# Nanobody substitutions against a Hoeflea DUF86 domain-containing protein

The target is a DUF86 domain-containing protein from unclassified Hoeflea, or possibly one domain of it.

Target sequence: MIDDPYLADMMKSMLAWCEKAETIASYQQLDSFRVDEIRQLALAKVVEQIGETAGRMLERWPDWVKANQQLRLIDAYAMRNRLVHGYDRIDLEILFYTARETVPQLAAQLRTILGGFDDKS

Starting nanobody, numbered sequentially along the chain: QVQLVESGGGLVQAGGSLRLSCAASGSTLYIIEMGWYRQAPGKQREVVATSFGWGLKEYADSVKGRFTISRDNDKNTVDLQMNNLKPEDTADYYCRAIALDEGLQESDYWGQGTQVTVSS

Co-folded model of the target and the binder:
């Protein structure tokens, strides 16, 4: 159990980004996503921000991240690196299914961990 | 430091299959990408397949539909299943990993290579 309000705030920030990704992708089909450039840009930005937040957690709480490998925060950061260095190298289909499948799993895990924090004064 | 060890190369007839495997070991724990590259005699090294992020996979056009990359993050291994092999696939195959240090600085690591020969 971790009682660090800064870590909890970082996880809440990541969860908020995850919820935005779920909203962007929740009612789209892949074919409609392929022609919706606004949603493509929004989703890419949101996934980038999830990874940026993961990078901050890796820097500040490396032992905690190692203890919570089920969150796959290394993979989240790797996604951010690809998005900022080579946008053309990421298939829209992969981005779409990442938001539909992987991000909801991360969100559920974050909710579970945050429910275990002592966030009362 | 990360050390990469490849296995599974050899001689196979055209149309056959091989499975390459690469295991990463060492003190670096943040491996963010693993992949396979190849180099035929007299040619530049080229990417064959990579696996990164939350299961993203990229393939050279020449191997799409024939090769499948798979990664095991728990064991830090990456495999390349090569089906319907052609003489043009003959090359030295190299495993590559990109890892992060504690300051999030990237470093490349390469294996020694494994030879694949596809006979007609």
């Amino acid at each position: 159990m971790i009682d660090d309000p800064y870590l909890a705030d970082m996880m809440k920030s990541m969860l908020a980004w995850c919820e935005k990704a779920e909203t962007i992708a929740s009612y789209q089909q892949l074919d409609s996503f392929r022609v919706d450039e606004i949603r493509q840009l929004a989703l890419a930005k949101v996934v980038e921000q999830i990874g940026e937040t993961a990078g901050r957690m890796l820097e500040r709480w490396p032992d905690w991240v190692k203890a919570n490998q089920q969150l796959r925060l290394i993979d989240a950061y790797a996604m951010r690196n690809r998005l900022v260095h080579g946008y053309d190298r990421i298939d829209l289909e992969i981005l779409f299914y990442t938001a539909r499948e992987t991000v909801p799993q991360l969100a559920a895990q974050l909710r579970t961990i945050l429910g275990g924090f002592d966030d009362k004064s | 430091q990360v050390q990469l060890v490849e296995s599974g190369g050899g001689l196979v007839q055209a149309g056959g299959s091989l499975r390459l495997s690469c295991a990463a070991s060492g003190s670096t724990l943040y491996i963010i990408e693993m992949g396979w590259y190849r180099q035929a005699p007299g040619k530049q090294r080229e990417v064959v397949a990579t696996s990164f992020g939350w299961g993203l996979k990229e393939y050279a056009d020449s191997v799409k539909g024939r090769f499948t990359i798979s990664r095991d993050n728990d064991k830090n291994t990456v495999d390349l299943q090569m089906n319907n092999l052609k003489p043009e696939d003959t090359a030295d195959y190299y495993c590559r990993a990109i890892a992060l240090d504690e300051g999030l600085q990237e470093s490349d690591y390469w294996g020694q290579g494994t030879q694949v020969t596809v006979s007609s």

All structures and binding outcomes here are computational predictions, and none has been measured.

## 1. G53P/E106F

G53P/E106F ranks lower than the starting design, which remains the reference. In CDR2, Pro53 rests on target Asp75 and Ala78, which glycine only grazed. In CDR3, Phe106 trades a hydrogen bond to target Asn81 for packing against Tyr77, Ala78 and Asn81. However, the binder shifts, its Tyr30 and Trp54 lose some packing, and its Glu58 nears target Asp91, a like charge. These costs may outweigh the new contacts.

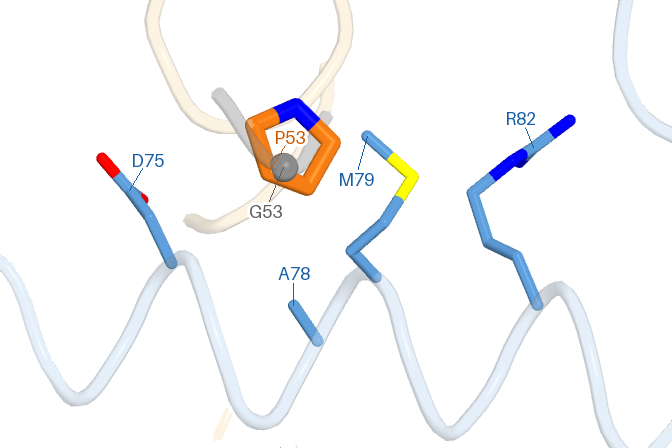
G53P near target Asp75, Ala78, Met79 and Arg82, with the old side chain gray, the new one orange and target residues blue. Each close-up shows one of several predicted models, with close polar atoms joined by dashes; a bond that most other predictions lack is treated as absent in the text.

## 2. G55D

The G55D variant is expected to be a stronger binder and becomes the reference. Binder Gly55 scarcely reached target Arg72, whereas aspartate forms a salt bridge with it. This charge pair appears to outweigh what neighboring Trp54 loses: a hydrogen bond to the Arg72 backbone and packing on target Ile50 and Val103.

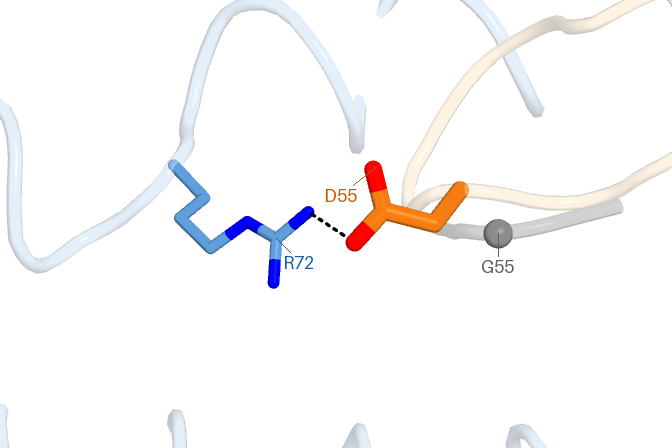
G55D beside target Arg72.

## 3. D55L

D55L gives a predicted loss, so Asp55 stays. Leucine lies against target Tyr97 but cannot pair with the charge of Arg72. Binder Trp54 recovers some earlier contacts, while Glu106 loses its hydrogen bond to target Asn81. Position 55 seems better served by a negative charge than by hydrophobic packing.

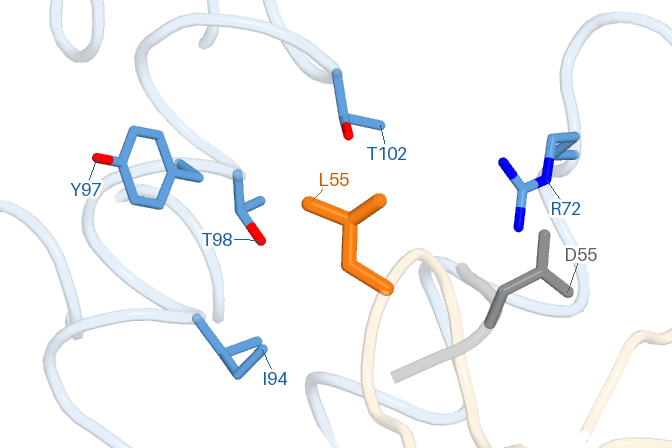
D55L with target Arg72, Ile94, Tyr97, Thr98 and Thr102.

## 4. F52L/W54F/E58K/E106F

F52L/W54F/E58K/E106F ranks below the reference. Leu52 adds contact with target Ile94, and Phe106 again packs around Tyr77. The smaller Phe54 loses target Met79 and Thr98, although its backbone hydrogen-bonds to Asp75. Reversing the charge at position 58 moves its salt bridge from target Arg82 to Asp91. The pose shifts and binder Leu104 loses part of its packing, but no single substitution can be blamed.

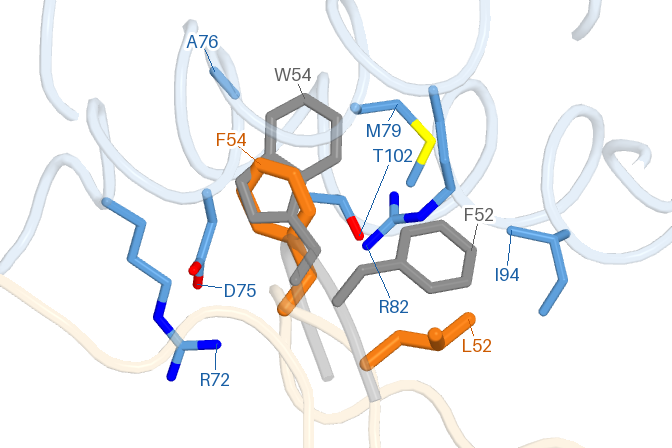
W54F and F52L with target Arg72, Asp75, Met79, Arg82 and Ile94.

## 5. T50E/G53K/E58F/E106N

A large predicted loss follows T50E/G53K/E58F/E106N. The complex cannot be modelled reliably, so the new contacts are unknown. Phe58 necessarily gives up the salt bridge to target Arg82, and a long, charged lysine may fit poorly where Gly53 sat beside target Asp75 and Ala78.

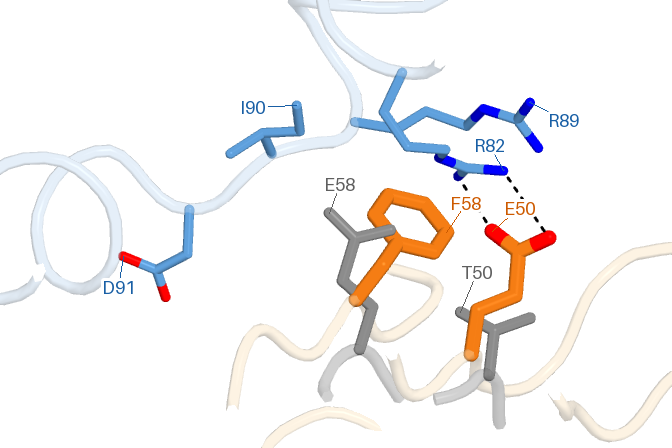
E58F and T50E near target Arg82, Arg89, Ile90 and Asp91.

## 6. L104G/E106L

With L104G/E106L, the nanobody is expected to be a weaker binder. Leu104 covered target Gly55, Leu58, Glu59 and Tyr77, whereas glycine makes no lasting contact. Leu106 gives up the hydrogen bond to target Asn81 and only brushes the surface. Both substitutions remove CDR3 interactions with little in return, which probably explains the result.

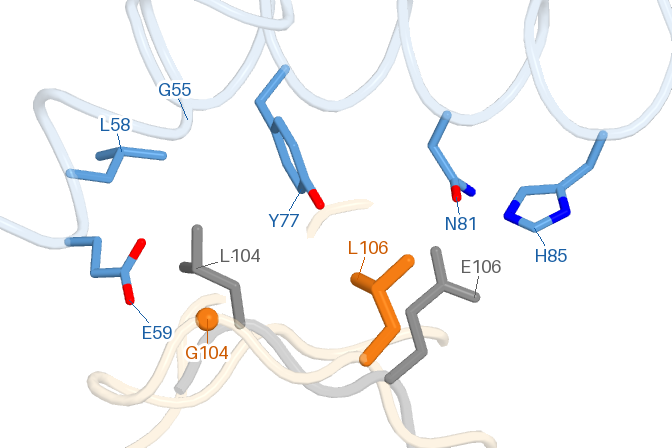
L104G and E106L with target Gly55, Leu58, Glu59, Tyr77 and Asn81.

## 7. F52L

F52L alone ranks about level with the reference and is not kept. Leucine lies against target Arg82 as phenylalanine did, while binder Tyr30 loses contact with target Leu58. An aromatic ring appears unnecessary at position 52.

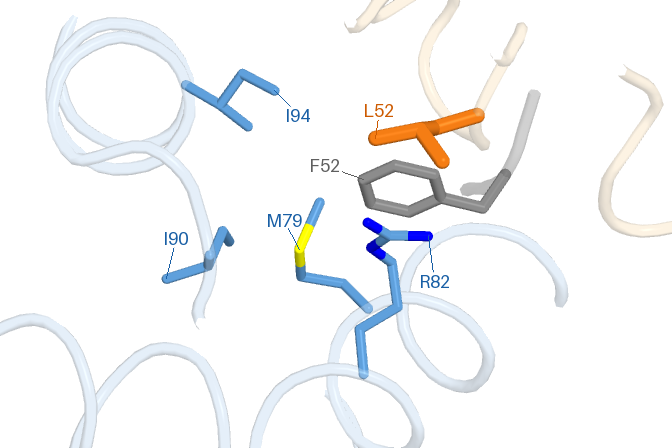
F52L with target Met79, Arg82, Ile90 and Ile94.

## 8. F52Y/E58W/L104Y/E106G

F52Y/E58W/L104Y/E106G ranks far lower, and its placement on the target is uncertain. It removes the side chains that made a salt bridge to target Arg82 and a hydrogen bond to Asn81, while enlarging three positions. Lost polar contacts and crowding are both plausible causes.

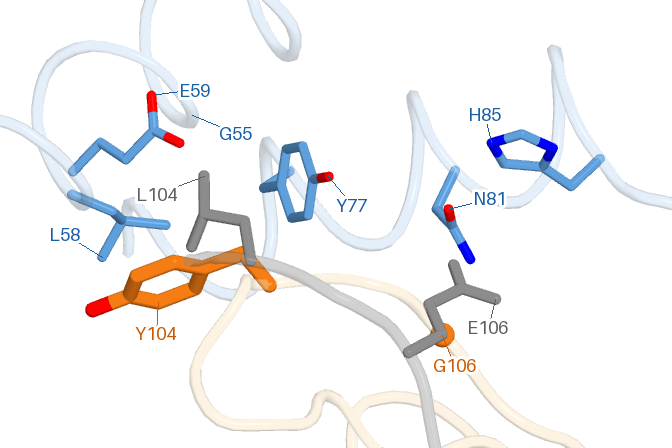
L104Y and E106G near target Leu58, Glu59, Tyr77 and Asn81.

## 9. F52L/G53P

F52L/G53P yields a predicted gain and becomes the reference, carrying Asp55 with it. Leu52 now contacts target Ile94 instead of Arg82. Pro53 packs against Asp75, Ala78 and Met79 on a target helix that glycine hardly touched.

Because F52L alone was neutral, the gain points to proline, at least alongside Leu52. Its compact ring may both fill the gap and stiffen CDR2. Variant 1 also contained Pro53 and ranked lower, so the surrounding sequence seems to matter.

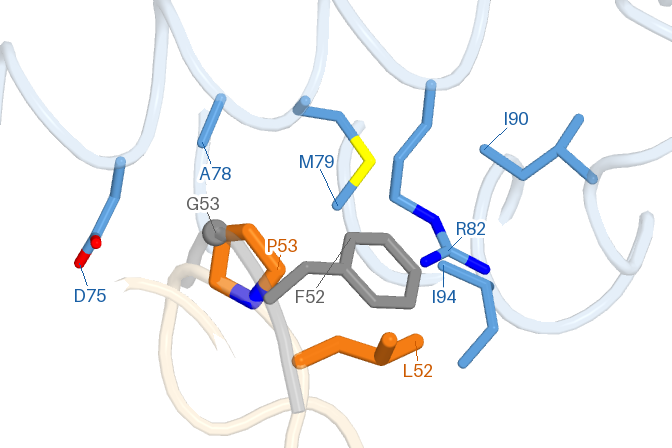
G53P and F52L with target Asp75, Ala78, Met79, Arg82 and Ile94.

## 10. L52I

L52I leaves predicted binding essentially unchanged, and Leu52 stays. Isoleucine keeps the contact with target Ile94 and also reaches Arg82, without evident benefit. Together with variant 7, this suggests that position 52 accepts several hydrophobic shapes.

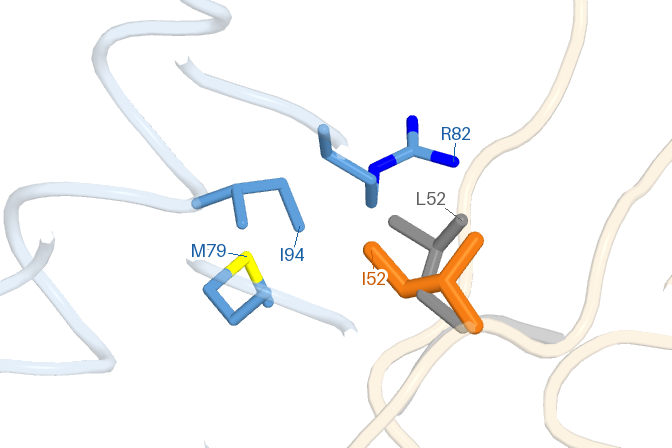
L52I with target Met79, Arg82 and Ile94.

## 11. L56I/L104D

The L56I/L104D variant is expected to be a much weaker binder. Ile56 retains target Ile94 and adds Thr98. Asp104 hydrogen-bonds to target Tyr77 but abandons Gly55, Leu58 and Glu59. The binder also loses its salt bridge from Glu58 to target Arg82 and its hydrogen bond from Glu106 to Asn81.

Asp104 is the likelier cause, though it is not tested alone. It brings a short, negatively charged side chain to a partly hydrophobic patch bordered by target Glu59.

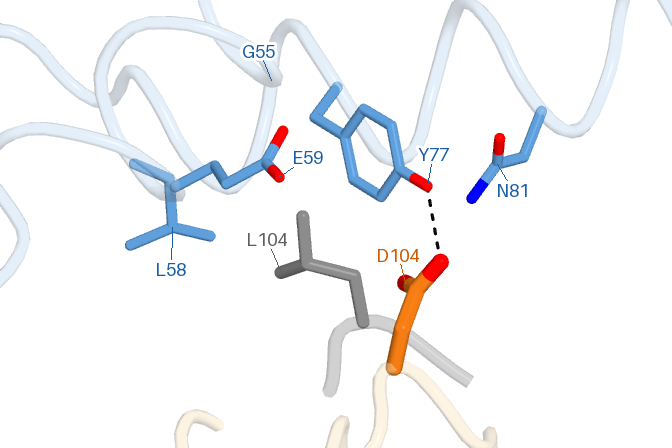
L104D with target Gly55, Leu58, Glu59, Tyr77 and Asn81.

## 12. I32F/P53V

I32F/P53V produces a large predicted loss. In CDR1, Phe32 contacts target Ala78 as isoleucine did. Val53 keeps target Asp75 and Met79 but loses Ala78. These modest contact changes do not explain so large a drop, although the bulk of Phe32 or the loss of proline's backbone restraint could contribute.

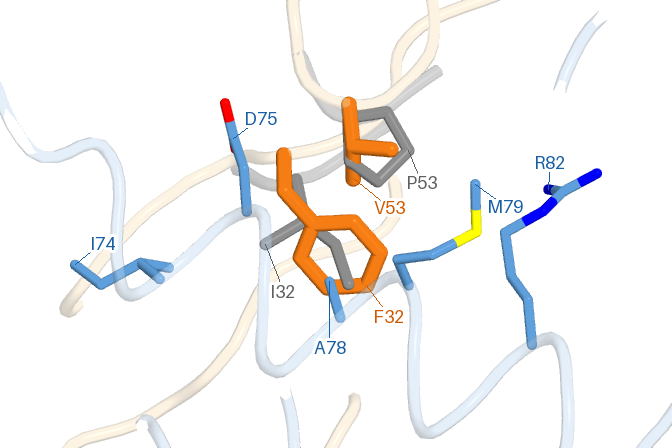
P53V and I32F with target Ile74, Asp75, Ala78 and Met79.

## 13. L100G

L100G ranks lower than the reference. Removing this CDR3 side chain ends its packing on target Tyr77. The pose also shifts, and binder Leu104 loses target Gly55 and Leu58. Leu100 may therefore help position the loop as well as supplying its own contact.

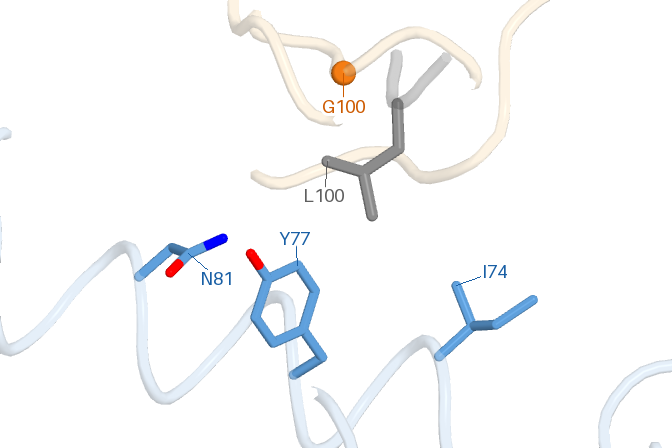
L100G near target Ile74, Tyr77 and Asn81.

## 14. I32T/W54F/E58L/E106F

I32T/W54F/E58L/E106F ranks higher and becomes the reference. Thr32 preserves the contact with target Ala78. Phe54 gives up Thr98 but retains tryptophan's packing on target Arg72, Asp75, Ala76, Met79 and Thr102, along with the backbone hydrogen bond to Asp75.

Binder Glu58 had formed a salt bridge with target Arg82 while lying close to the negatively charged Asp91. Leucine removes both the attraction and the likely repulsion, and still rests against Asp91. Phe106 exchanges the hydrogen bond to target Asn81 for broader packing across Tyr77, Ala78 and Asn81.

Charge relief and added packing could both help, but neither is isolated. W54F and E106F also appeared in lower-ranking variant 4, so the predicted gain belongs to this combination.

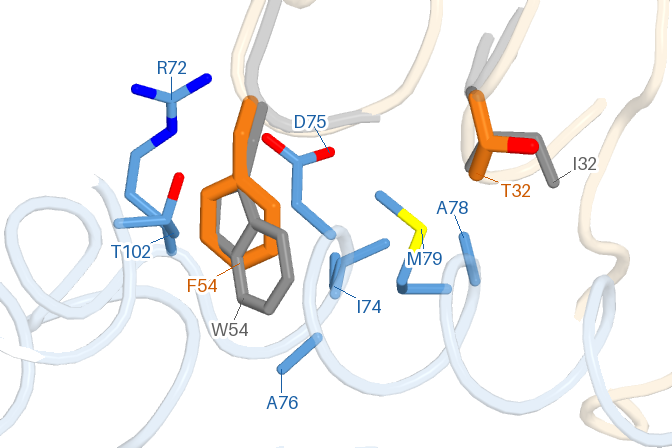
W54F and I32T with target Arg72, Asp75, Ala76, Ala78, Met79 and Thr102.

## 15. Y30L/E33Y/P53H/F106W

For Y30L/E33Y/P53H/F106W, the predicted loss is large, and no dependable pose emerges. Tyr33 cannot maintain the salt bridge from Glu33 to target Arg82, the only one left to that arginine. His53 also puts a larger ring where proline fitted against the target helix. Either could contribute, as could the other two substitutions.

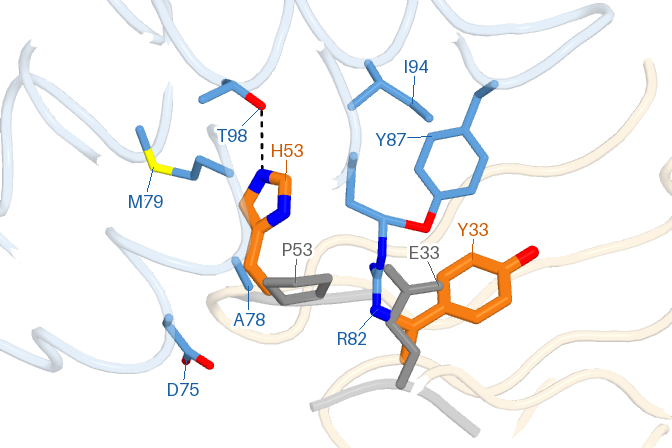
P53H and E33Y near target Asp75, Ala78, Met79 and Arg82.

## 16. L52Q/F54T

L52Q/F54T is expected to make a far weaker binder. Its binding arrangement is unresolved, but both substitutions replace hydrophobic CDR2 side chains with polar ones. Threonine is probably too small to cover the site that Phe54 filled among target Ala76, Met79 and Thr102, and glutamine may suit Ile94 less well than leucine.

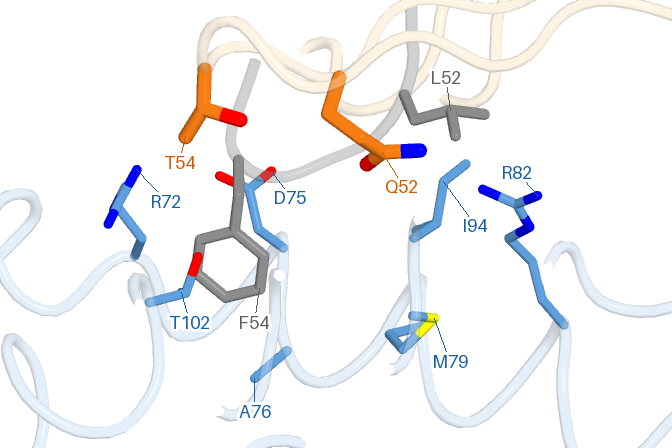
F54T and L52Q with target Asp75, Ala76, Met79, Ile94 and Thr102.

## 17. Y30W/L52Y/F54E/L100F

Y30W/L52Y/F54E/L100F ranks far below the reference and cannot be positioned with confidence. Glu54 would place a negative charge near target Asp75, in a site previously filled by an aromatic ring. That mismatch is a plausible cause, but the three enlarged side chains could also disturb the fit.

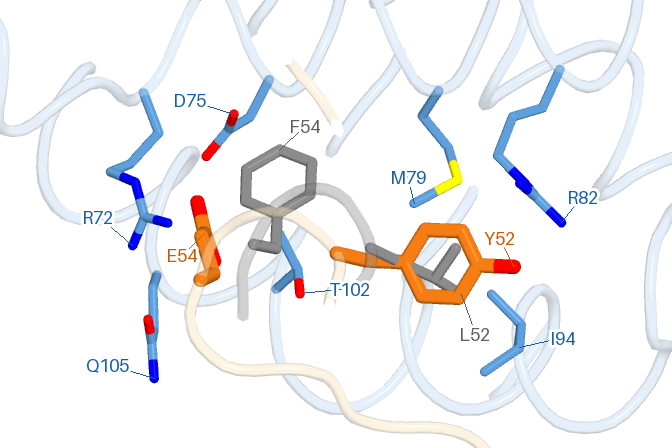
F54E and L52Y, with the variant laid onto the reference pose, near target Arg72, Asp75, Met79, Arg82 and Ile94.

## 18. Y30S/L52P/F54W/L104N

Y30S/L52P/F54W/L104N results in a predicted loss. Ser30 still contacts target Ile74, and Pro52 retains Arg82 and Ile94. Trp54 regains target Thr98 but lacks the backbone hydrogen bond to Asp75. Asn104 keeps only target Leu58, losing Glu59 and both the packing and a backbone hydrogen bond with Tyr77. Reduced contact at position 104 fits variants 6 and 11, though it is again one change among several.

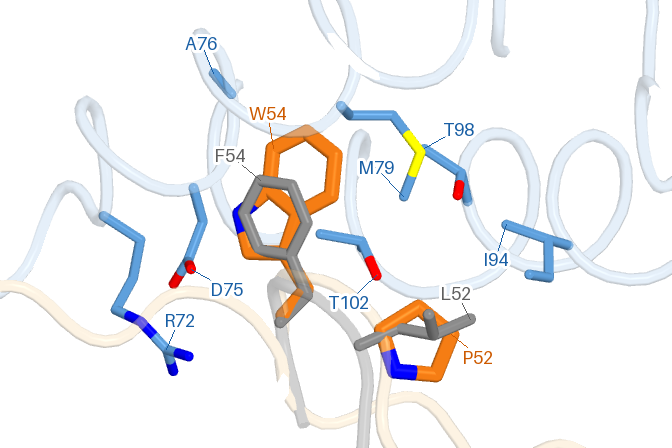
F54W and L52P with target Arg72, Asp75, Met79, Ile94 and Thr98.

## The best design and what the target favors

Variant 14 is the best overall. It carries I32T/F52L/G53P/W54F/G55D/E58L/E106F, has a confidently modelled interface and ranks far higher than the starting design.

Final sequence: QVQLVESGGGLVQAGGSLRLSCAASGSTLYITEMGWYRQAPGKQREVVATSLPFDLKLYADSVKGRFTISRDNDKNTVDLQMNNLKPEDTADYYCRAIALDEGLQFSDYWGQGTQVTVSS

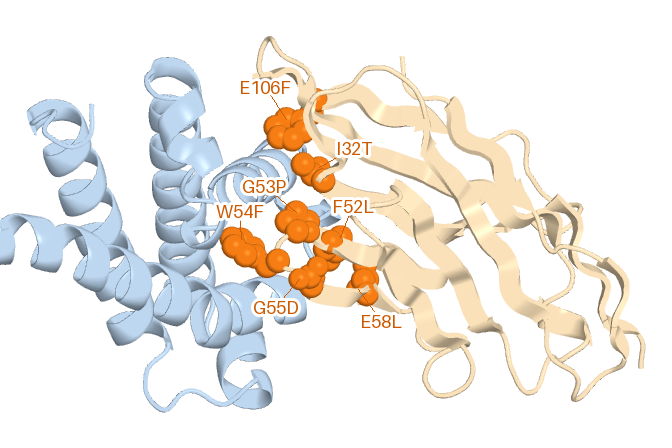
The final complex, with the target pale blue, the binder pale orange and side chains that differ from the start as orange spheres.

The predictions favor a CDR2 that fits closely against the target helix bearing Asp75, Ala78 and Met79. This means a compact proline at binder position 53 and an aromatic ring, phenylalanine or tryptophan, at 54. Hydrophobic side chains at 52 and 56 cover target Ile94, with some freedom of shape at 52.

Two acidic binder residues pair with target arginines. Asp55 with Arg72 has the clearest support, from two single substitutions, while Glu33 with Arg82 is retained but never tested alone. Position 58 lies between opposite target charges, Arg82 and Asp91, and the best combination places a neutral leucine there.

In CDR3, the predictions favor hydrophobic packing around target Tyr77 by Leu100 and Leu104, joined by Phe106 in the best combination. In CDR1, Tyr30 and Thr32 add contacts with target Ile74 and Ala78.

The changes to avoid are removing the charge at 55 and stripping the side chain from 100. Variants with a small polar or charged residue at 54, anything but leucine at 104, or valine, histidine or lysine at 53 also rank lower, though each carries other substitutions too.